# Substitutions in a nanobody designed against a ParE-like toxin domain

The target is a ParE-like toxin domain-containing protein from Verrucomicrobiota, possibly represented here by a single domain.

Target sequence: MTIPSSGTQEFWQLYRALPLPVRMLARKNYALWSANAFHPSLHFKSIGKPNWSVRVGDHYRAVGKFTGDSFLWQWIGTHEDYNKRF

The binder is a 124-residue nanobody (VHH), numbered sequentially rather than by an antibody convention.

Starting design: QVQLQESGGGLVQAGGSLRLSCAASEHNGRPLASGWFRQAPGKEREFVAAIYWVSGSTYYADSVKGRFTISRDNAKRTQYLQMSSLKPEDTAVYYCAAFVLEDTGGTYVLRRYWGQGTQVTVSS

Predicted starting complex, target first:
């Protein structure tokens, strides 16, 4: 089941600043998440209201929140920056 | 916990119609979506249709577009799958599903609940 989603301007700015291999991995993980948000490799979980995270490989994370029925991606970055911010 | 009860399955000839119903128990979670999945023998459970709580937007698998319609009656906590132009390949156990955001205090959990299934058999 597909969850409708979009990204904020900040999310896309952060995404474009990522290394190419990480951007490719993020696109792969988005395809998995879109098809099945329950896919175990994603670790899609609430990390404190209102935020939810997924893994982008071992070293990166993406963060967003539900807005009504859809999901809004707000941030993407390194696992280290994630730990400091969230 | 959400309990789901399907009804309306049965035997029908190709080209025929059936209407499936799914009643949900009362619960405190925030509904995100409801839907239908199906599983034919020897196959994995596959997505059929979904309806989203806030927007009312509907989504369908390509194999059923134009033939199946999902709807809901929120007052009865019931959703429906109207199936038309049925084909033998639609033969499966149909499962009602509910996707619910549950508040755990400091976080949320997205839960997926299933009904027990109702058999739909389409004869040629």
């Amino acid at each position: 089941m597909t969850i409708p989603s979009s990204g904020t301007q900040e999310f896309w700015q952060l995404y474009r600043a990522l290394p190419l291999p990480v951007r490719m991995l993020a696109r792969k993980n988005y395809a998995l998440w879109s098809a099945n948000a329950f896919h175990p490799s994603l670790h899609f979980k609430s990390i404190g209201k209102p935020n939810w995270s997924v893994r982008v490989g071992d070293h990166y994370r993406a963060v967003g929140k539900f807005t009504g029925d859809s999901f809004l991606w707000q941030w993407i970055g390194t696992h280290e920056d994630y730990n400091k911010r969230f | 916990q959400v309990q789901l009860q399907e009804s309306g399955g049965g035997l029908v000839q190709a080209g025929g119609s059936l209407r499936l119903s799914c009643a949900a128990s009362e619960h405190n979670g925030r509904p995100l979506a409801s839907g239908w999945f199906r599983q034919a023998p020897g196959k994995e459970r596959e997505f059929v249709a979904a309806i989203y709580w806030v927007s009312g937007s509907t989504y369908y698998a390509d194999s059923v577009k134009g033939r199946f319609t999902i709807s809901r009656d929120n007052a009865k906590r019931t959703q429906y799958l109207q199936m038309s132009s049925l084909k033998p390949e639609d033969t499966a156990v149909y499962y009602c599903a509910a996707f619910v955001l549950e508040d755990t205090g400091g976080t949320y959990v997205l839960r997926r609940y299933w009904g027990q299934g109702t058999q739909v058999t389409v004869s040629s």

The site comprises the target's N-terminus (Met1 to Pro4), the aromatic residues Phe38, Trp52 and Phe66, and the stretches around Ser46, Lys49 and Asp69. All structures and binding outcomes described here are computed, and none is measured.

## Phe99Gly

Binder Phe99, in CDR3, packs against target Met1 and Phe38. In the Phe99Gly mutant, the binder's predicted hold on the target is far weaker. No reliable bound arrangement emerges. Glycine probably leaves a hydrophobic space unfilled and may also loosen the loop. The starting design is retained.

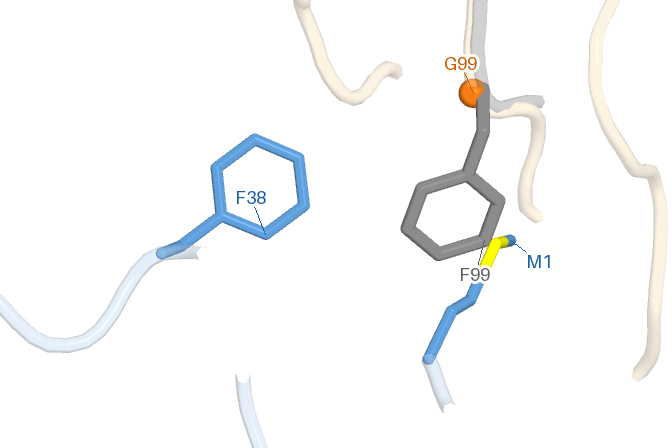
Phe99Gly beside target Met1 and Phe38, with the old side chain gray, the new residue orange and target residues blue. Here and below, any dashes link polar atoms that lie close in one sampled model; the text counts only contacts that most of the models share.

## Tyr108Glu

Binder Tyr108, in CDR3, lies against target Lys49 and Trp52, and its backbone hydrogen-bonds to target Ser46. Tyr108Glu is predicted to come out ahead of the starting design. Glutamate preserves these contacts and adds a hydrogen bond to Trp52, although binder Gly105 loses its backbone bond to Lys49. The new bond, and perhaps a negative charge near the lysine, may explain the gain. Glu108 is carried forward.

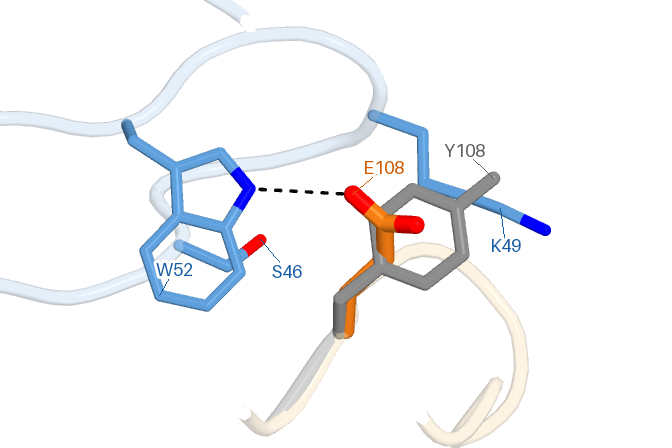
Tyr108Glu with target Ser46, Lys49 and Trp52.

## Ala50Ser and Tyr59Trp

In the binder's CDR2, Ala50 contacts target Met1, while Tyr59 only grazes target Pro4. Introducing Ala50Ser and Tyr59Trp sharply decreases predicted affinity. The complex cannot be modelled with confidence. A hydroxyl may suit the methionine poorly, or the indole may be too bulky, but the two effects cannot be separated. Neither substitution is kept.

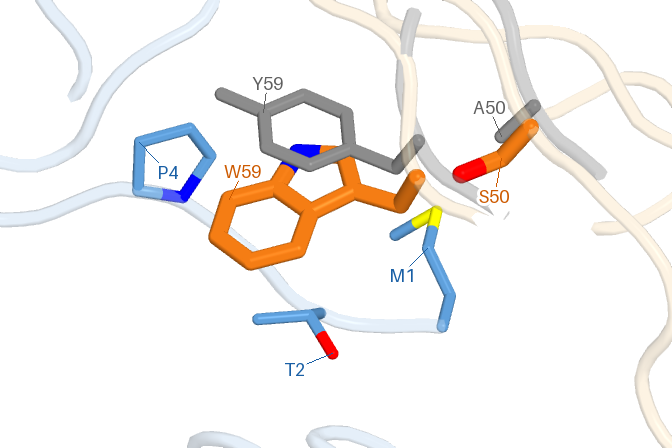
Ala50Ser and Tyr59Trp near target Met1, Thr2 and Pro4.

## Ala33Val

Binder Ala33, in CDR1, also touches target Met1. With Ala33Val, the modelled hold is stronger. Valine remains against Met1, and its extra methyl groups probably give a snugger fit. Elsewhere, binder Phe99 reaches target Ile3 and binder Gly105 regains its bond to target Lys49, while binder Leu32 and Tyr52 lose contact with target Asp69 and Met1, respectively. Val33 is carried forward.

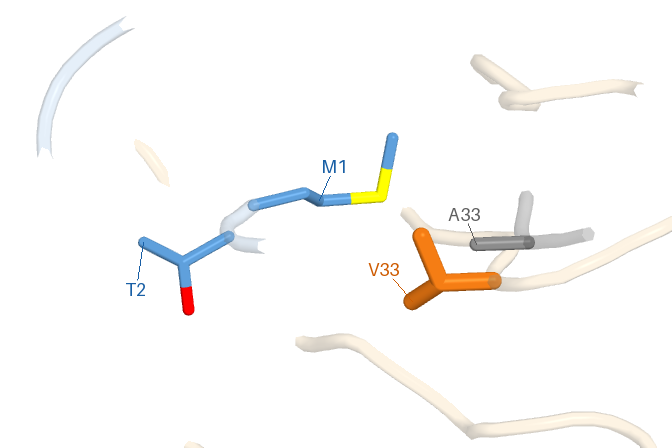
Ala33Val beside target Met1 and Thr2.

## Phe99Met and Val109Arg

Binder Phe99 now rests on target Met1, Ile3 and Phe38, whereas binder Val109, also in CDR3, only brushes target Trp52. The double mutant is expected to outperform the best design so far. Met99 keeps the same partners, and Arg109 remains peripheral. Binder Leu110 gains contact with target Phe66, and binder Ala50 loses contact with Met1. Flexible methionine may fit this hydrophobic cluster better than a rigid ring, though this mutant alone cannot assign the credit. Both substitutions are carried forward.

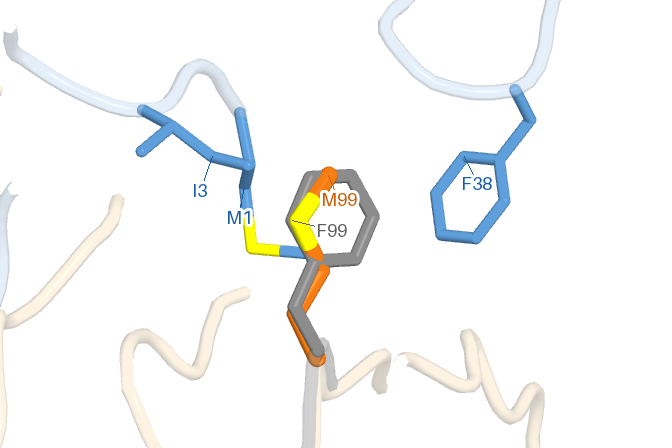
Phe99Met among target Met1, Ile3 and Phe38.

## Leu101Met

Binder Leu101, in CDR3, sits against target Trp52 and Phe66. Introducing Leu101Met lowers predicted affinity. Methionine touches the same rings, but the backbone bonds from binder Gly105 to target Lys49 and from binder Glu108 to target Ser46 disappear, as does binder Leu110's contact with Phe66. Branched leucine may hold the surrounding loop in better register, and it is retained.

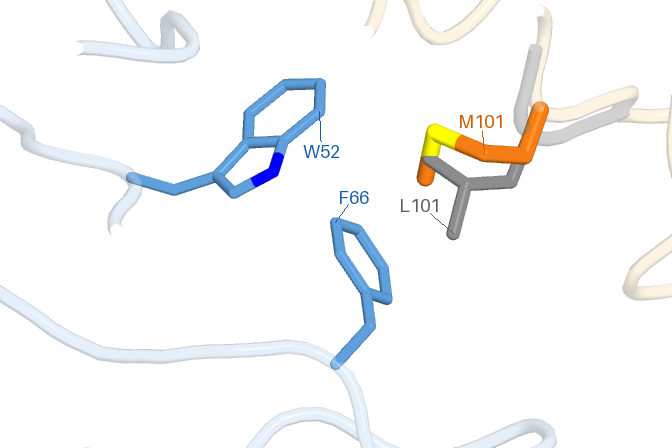
Leu101Met against target Trp52 and Phe66.

## Met99Ala

Binder Met99 contacts target Met1, Ile3 and Phe38. In the Met99Ala mutant, the computed hold is much weaker. Alanine scarcely reaches Met1, and binder Leu110 loses target Phe66. Together with the glycine result, this suggests that position 99 needs a large hydrophobic side chain. Met99 stays.

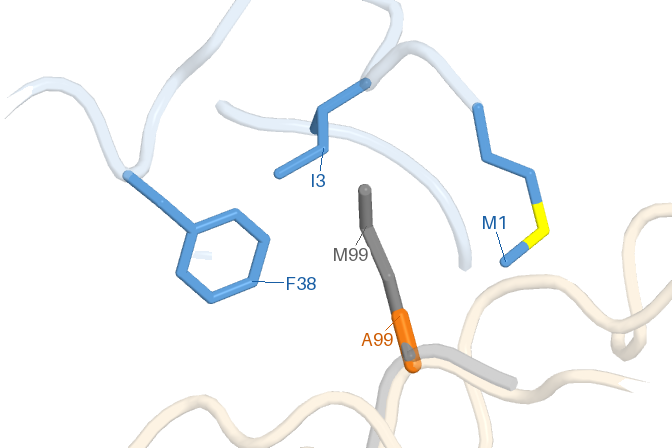
Met99Ala with target Met1, Ile3 and Phe38.

## Arg109Val

Binder Arg109 makes only glancing contact with target Trp52. Reverting it to valine is predicted to leave the binder about level with the best design so far. Valine is equally peripheral. Because this mutant retains Met99, it points to Phe99Met as the source of the earlier joint gain. Arg109 remains in the design.

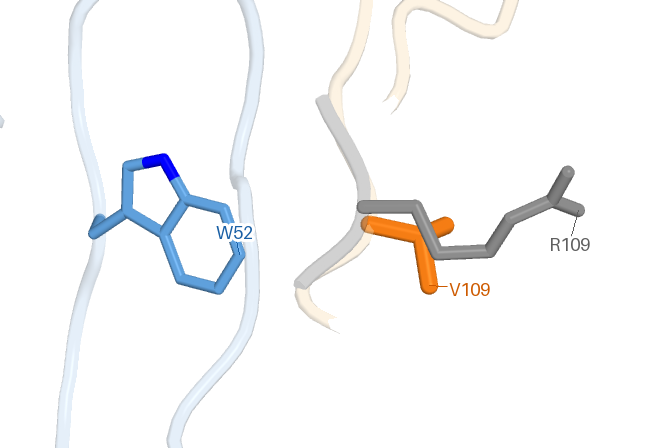
Arg109Val near target Trp52.

## Gly106Pro

Binder Gly106, in CDR3, forms a backbone-to-backbone hydrogen bond with target Lys49. Introducing Gly106Pro leaves predicted affinity essentially unchanged. The bond persists, presumably through the carbonyl since proline has no amide hydrogen, and binder Thr107 gains contact with target Ser46. The loop appears to tolerate the ring without benefiting from it. Gly106 is kept.

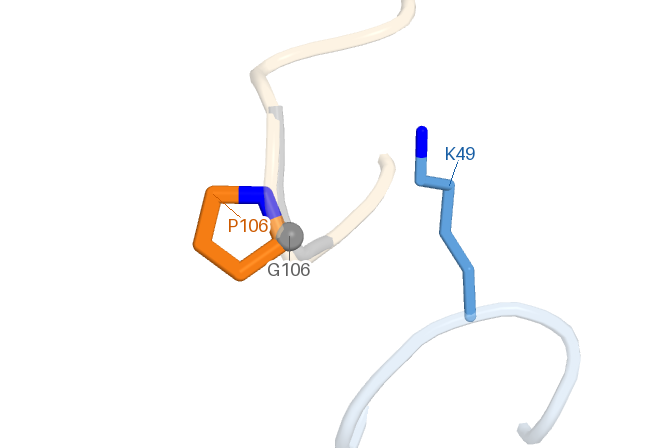
Gly106Pro beside target Lys49.

## Val54Ile and Glu108Tyr

Binder Val54, in CDR2, touches target Gly68 and Asp69 and bonds to Asp69 through its backbone. Binder Glu108 engages target Ser46, Lys49 and Trp52. With both substitutions, the modelled hold is weaker. Ile54 reproduces valine's contacts, whereas Tyr108 lacks the hydrogen bond to Trp52, and binder Leu110 loses target Phe66. This agrees with the earlier preference for glutamate, although isoleucine may also contribute. Neither is adopted.

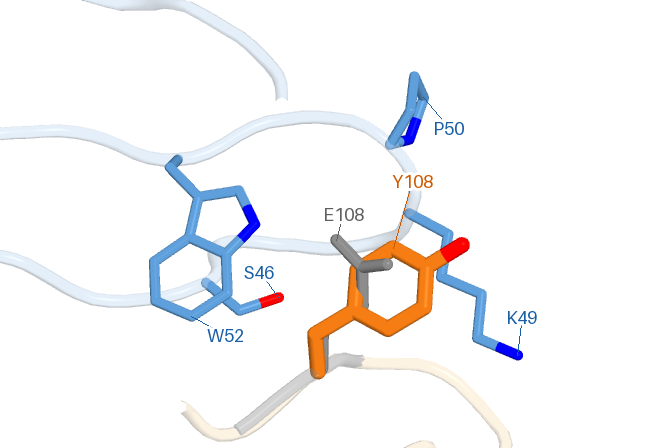
Glu108Tyr with target Ser46, Lys49, Pro50 and Trp52.

## Ser55Tyr

Binder Ser55, in CDR2, hydrogen-bonds to target Asp69 through both its backbone and its hydroxyl. Ser55Tyr is expected to fall behind the best design so far. The backbone bond survives, but the side-chain bond gives way to ring packing. A carboxylate is probably better served by a short hydrogen-bond donor than by an aromatic surface. Ser55 is retained.

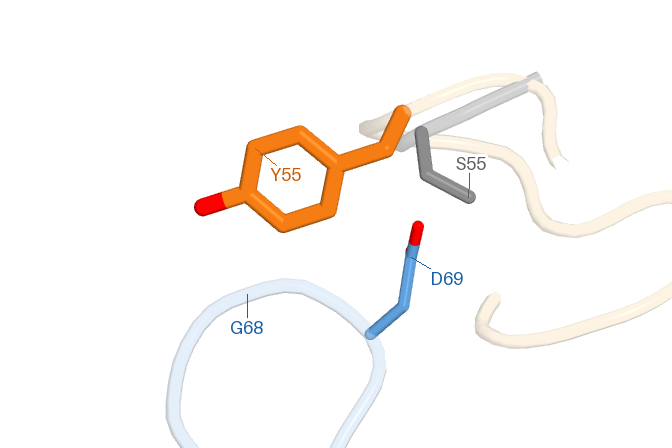
Ser55Tyr near target Gly68 and Asp69.

## Ala98Val

Binder Ala98, near the start of CDR3, hardly contacts target Met1. Introducing Ala98Val has little effect on predicted affinity. Valine stays marginal to the interface, so its added bulk apparently finds little use. Binder Met99 loses contact with Met1 at no evident cost. The substitution is not kept.

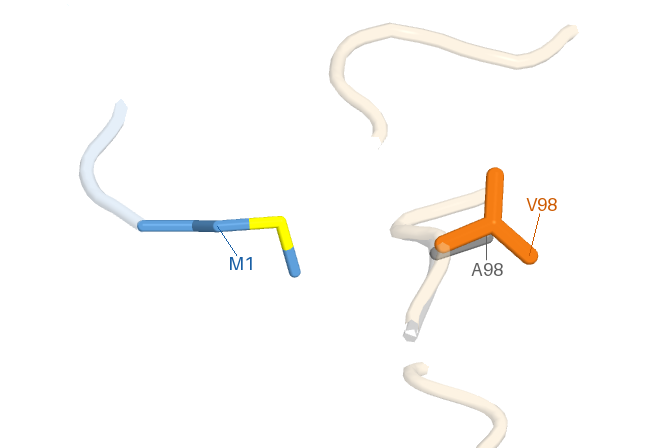
Ala98Val near target Met1.

## Leu110Phe

Binder Leu110, in CDR3, lies against target Phe38, Trp52 and Phe66. In the Leu110Phe mutant, the computed hold is about the same. Phenylalanine keeps these partners and reaches target Ile3. Binder Leu32 also meets Ile3, and binder Ala50 meets target Met1. The contacts do not explain why this extra packing brings no gain. Leu110 stays.

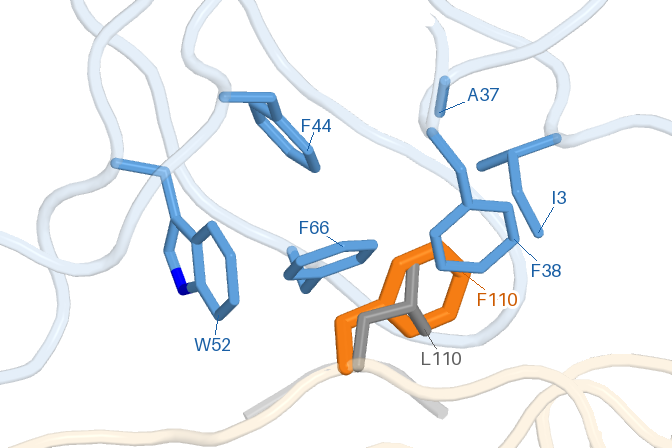
Leu110Phe among target Ile3, Ala37, Phe38, Phe44, Trp52 and Phe66.

## Val33Ala

Binder Val33 packs against target Met1. Returning it to alanine is predicted to place the binder behind the best design so far. Alanine now only skims Met1, and renewed contact from binder Ala50 evidently does not compensate. Both directions of this exchange suggest that valine fills the space better, and Val33 is retained.

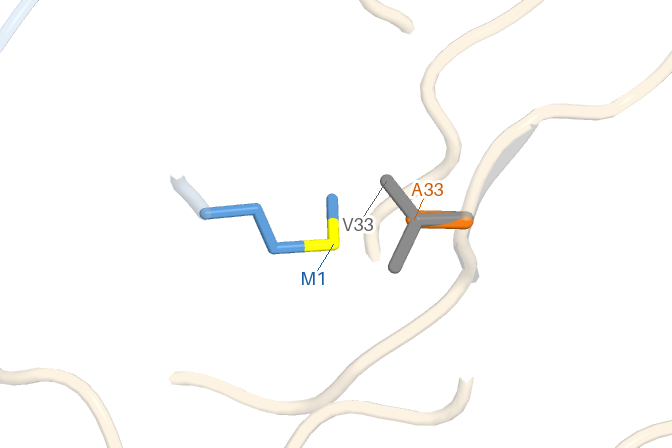
Val33Ala beside target Met1.

## Ala97Tyr

Binder Ala97, at the base of CDR3, is barely within reach of target Met1. Introducing Ala97Tyr leaves modelled affinity roughly where it was. Tyrosine and binder Ala50 now pack against Met1, while binder Met99 no longer does. The methionine seems to exchange partners without a net benefit. Ala97 is kept.

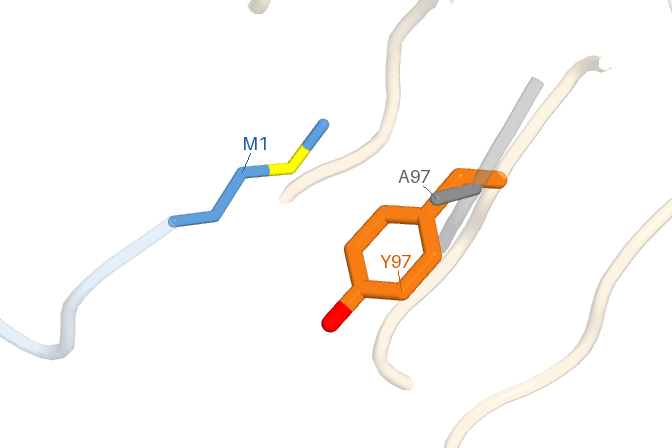
Ala97Tyr near target Met1.

## Leu32Asn

Binder Leu32, in CDR1, rests on target Phe66. In the Leu32Asn mutant, the predicted hold is weaker. Asparagine gives up this packing and hydrogen-bonds to the backbone of target Asp69. That bond, which must compete with water, probably does not repay the lost hydrophobic contact. Leu32 is retained.

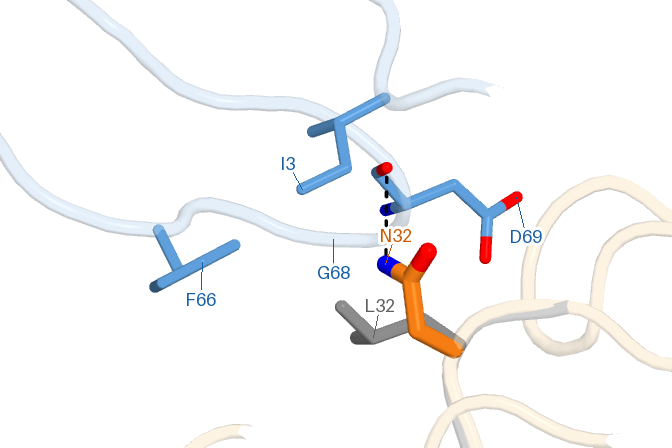
Leu32Asn with target Ile3, Phe66, Gly68 and Asp69.

## The resulting design and the target's preferences

The best design overall carries Ala33Val, Phe99Met, Tyr108Glu and Val109Arg. Its interface is modelled with confidence, and it is predicted to bind far better than the starting design.

Final design: QVQLQESGGGLVQAGGSLRLSCAASEHNGRPLVSGWFRQAPGKEREFVAAIYWVSGSTYYADSVKGRFTISRDNAKRTQYLQMSSLKPEDTAVYYCAAMVLEDTGGTERLRRYWGQGTQVTVSS

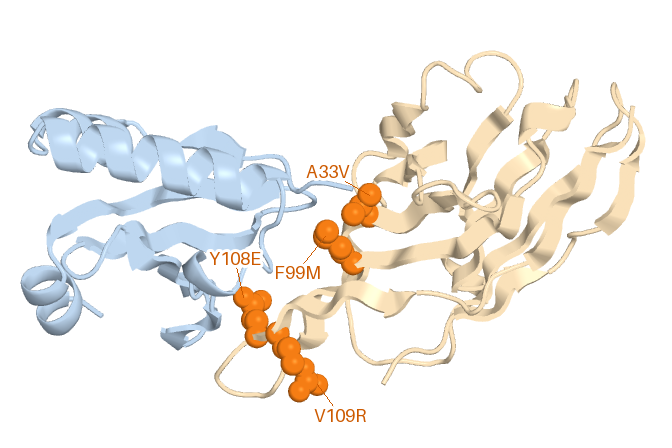
The final complex, with the target pale blue, the binder pale orange and side chains that differ from the start as orange spheres.

The predictions favor well-fitted hydrophobic side chains around target Met1, Ile3 and Phe38. Binder position 99 needs bulk, with methionine preferred to phenylalanine, and position 33 does better with valine than alanine. Against target Trp52 and Phe66, they favor leucine at binder position 101 and accept leucine or phenylalanine at 110. Leucine at binder position 32 also covers Phe66.

On the polar parts of the site, the predictions favor glutamate at binder position 108, bonding to target Trp52, and serine at 55, bonding to target Asp69. The final model also retains a salt bridge from binder Asp103 to target Lys49, whose importance is untested, and CDR3 backbone bonds to target Ser46 and Lys49.

The predictions argue most strongly against glycine or alanine at binder position 99 and against combining Ala50Ser with Tyr59Trp. They also disfavor methionine at 101, tyrosine at 55 and asparagine at 32. The substitutions tried at binder positions 97, 98, 106 and 109 are tolerated but offer no predicted advantage.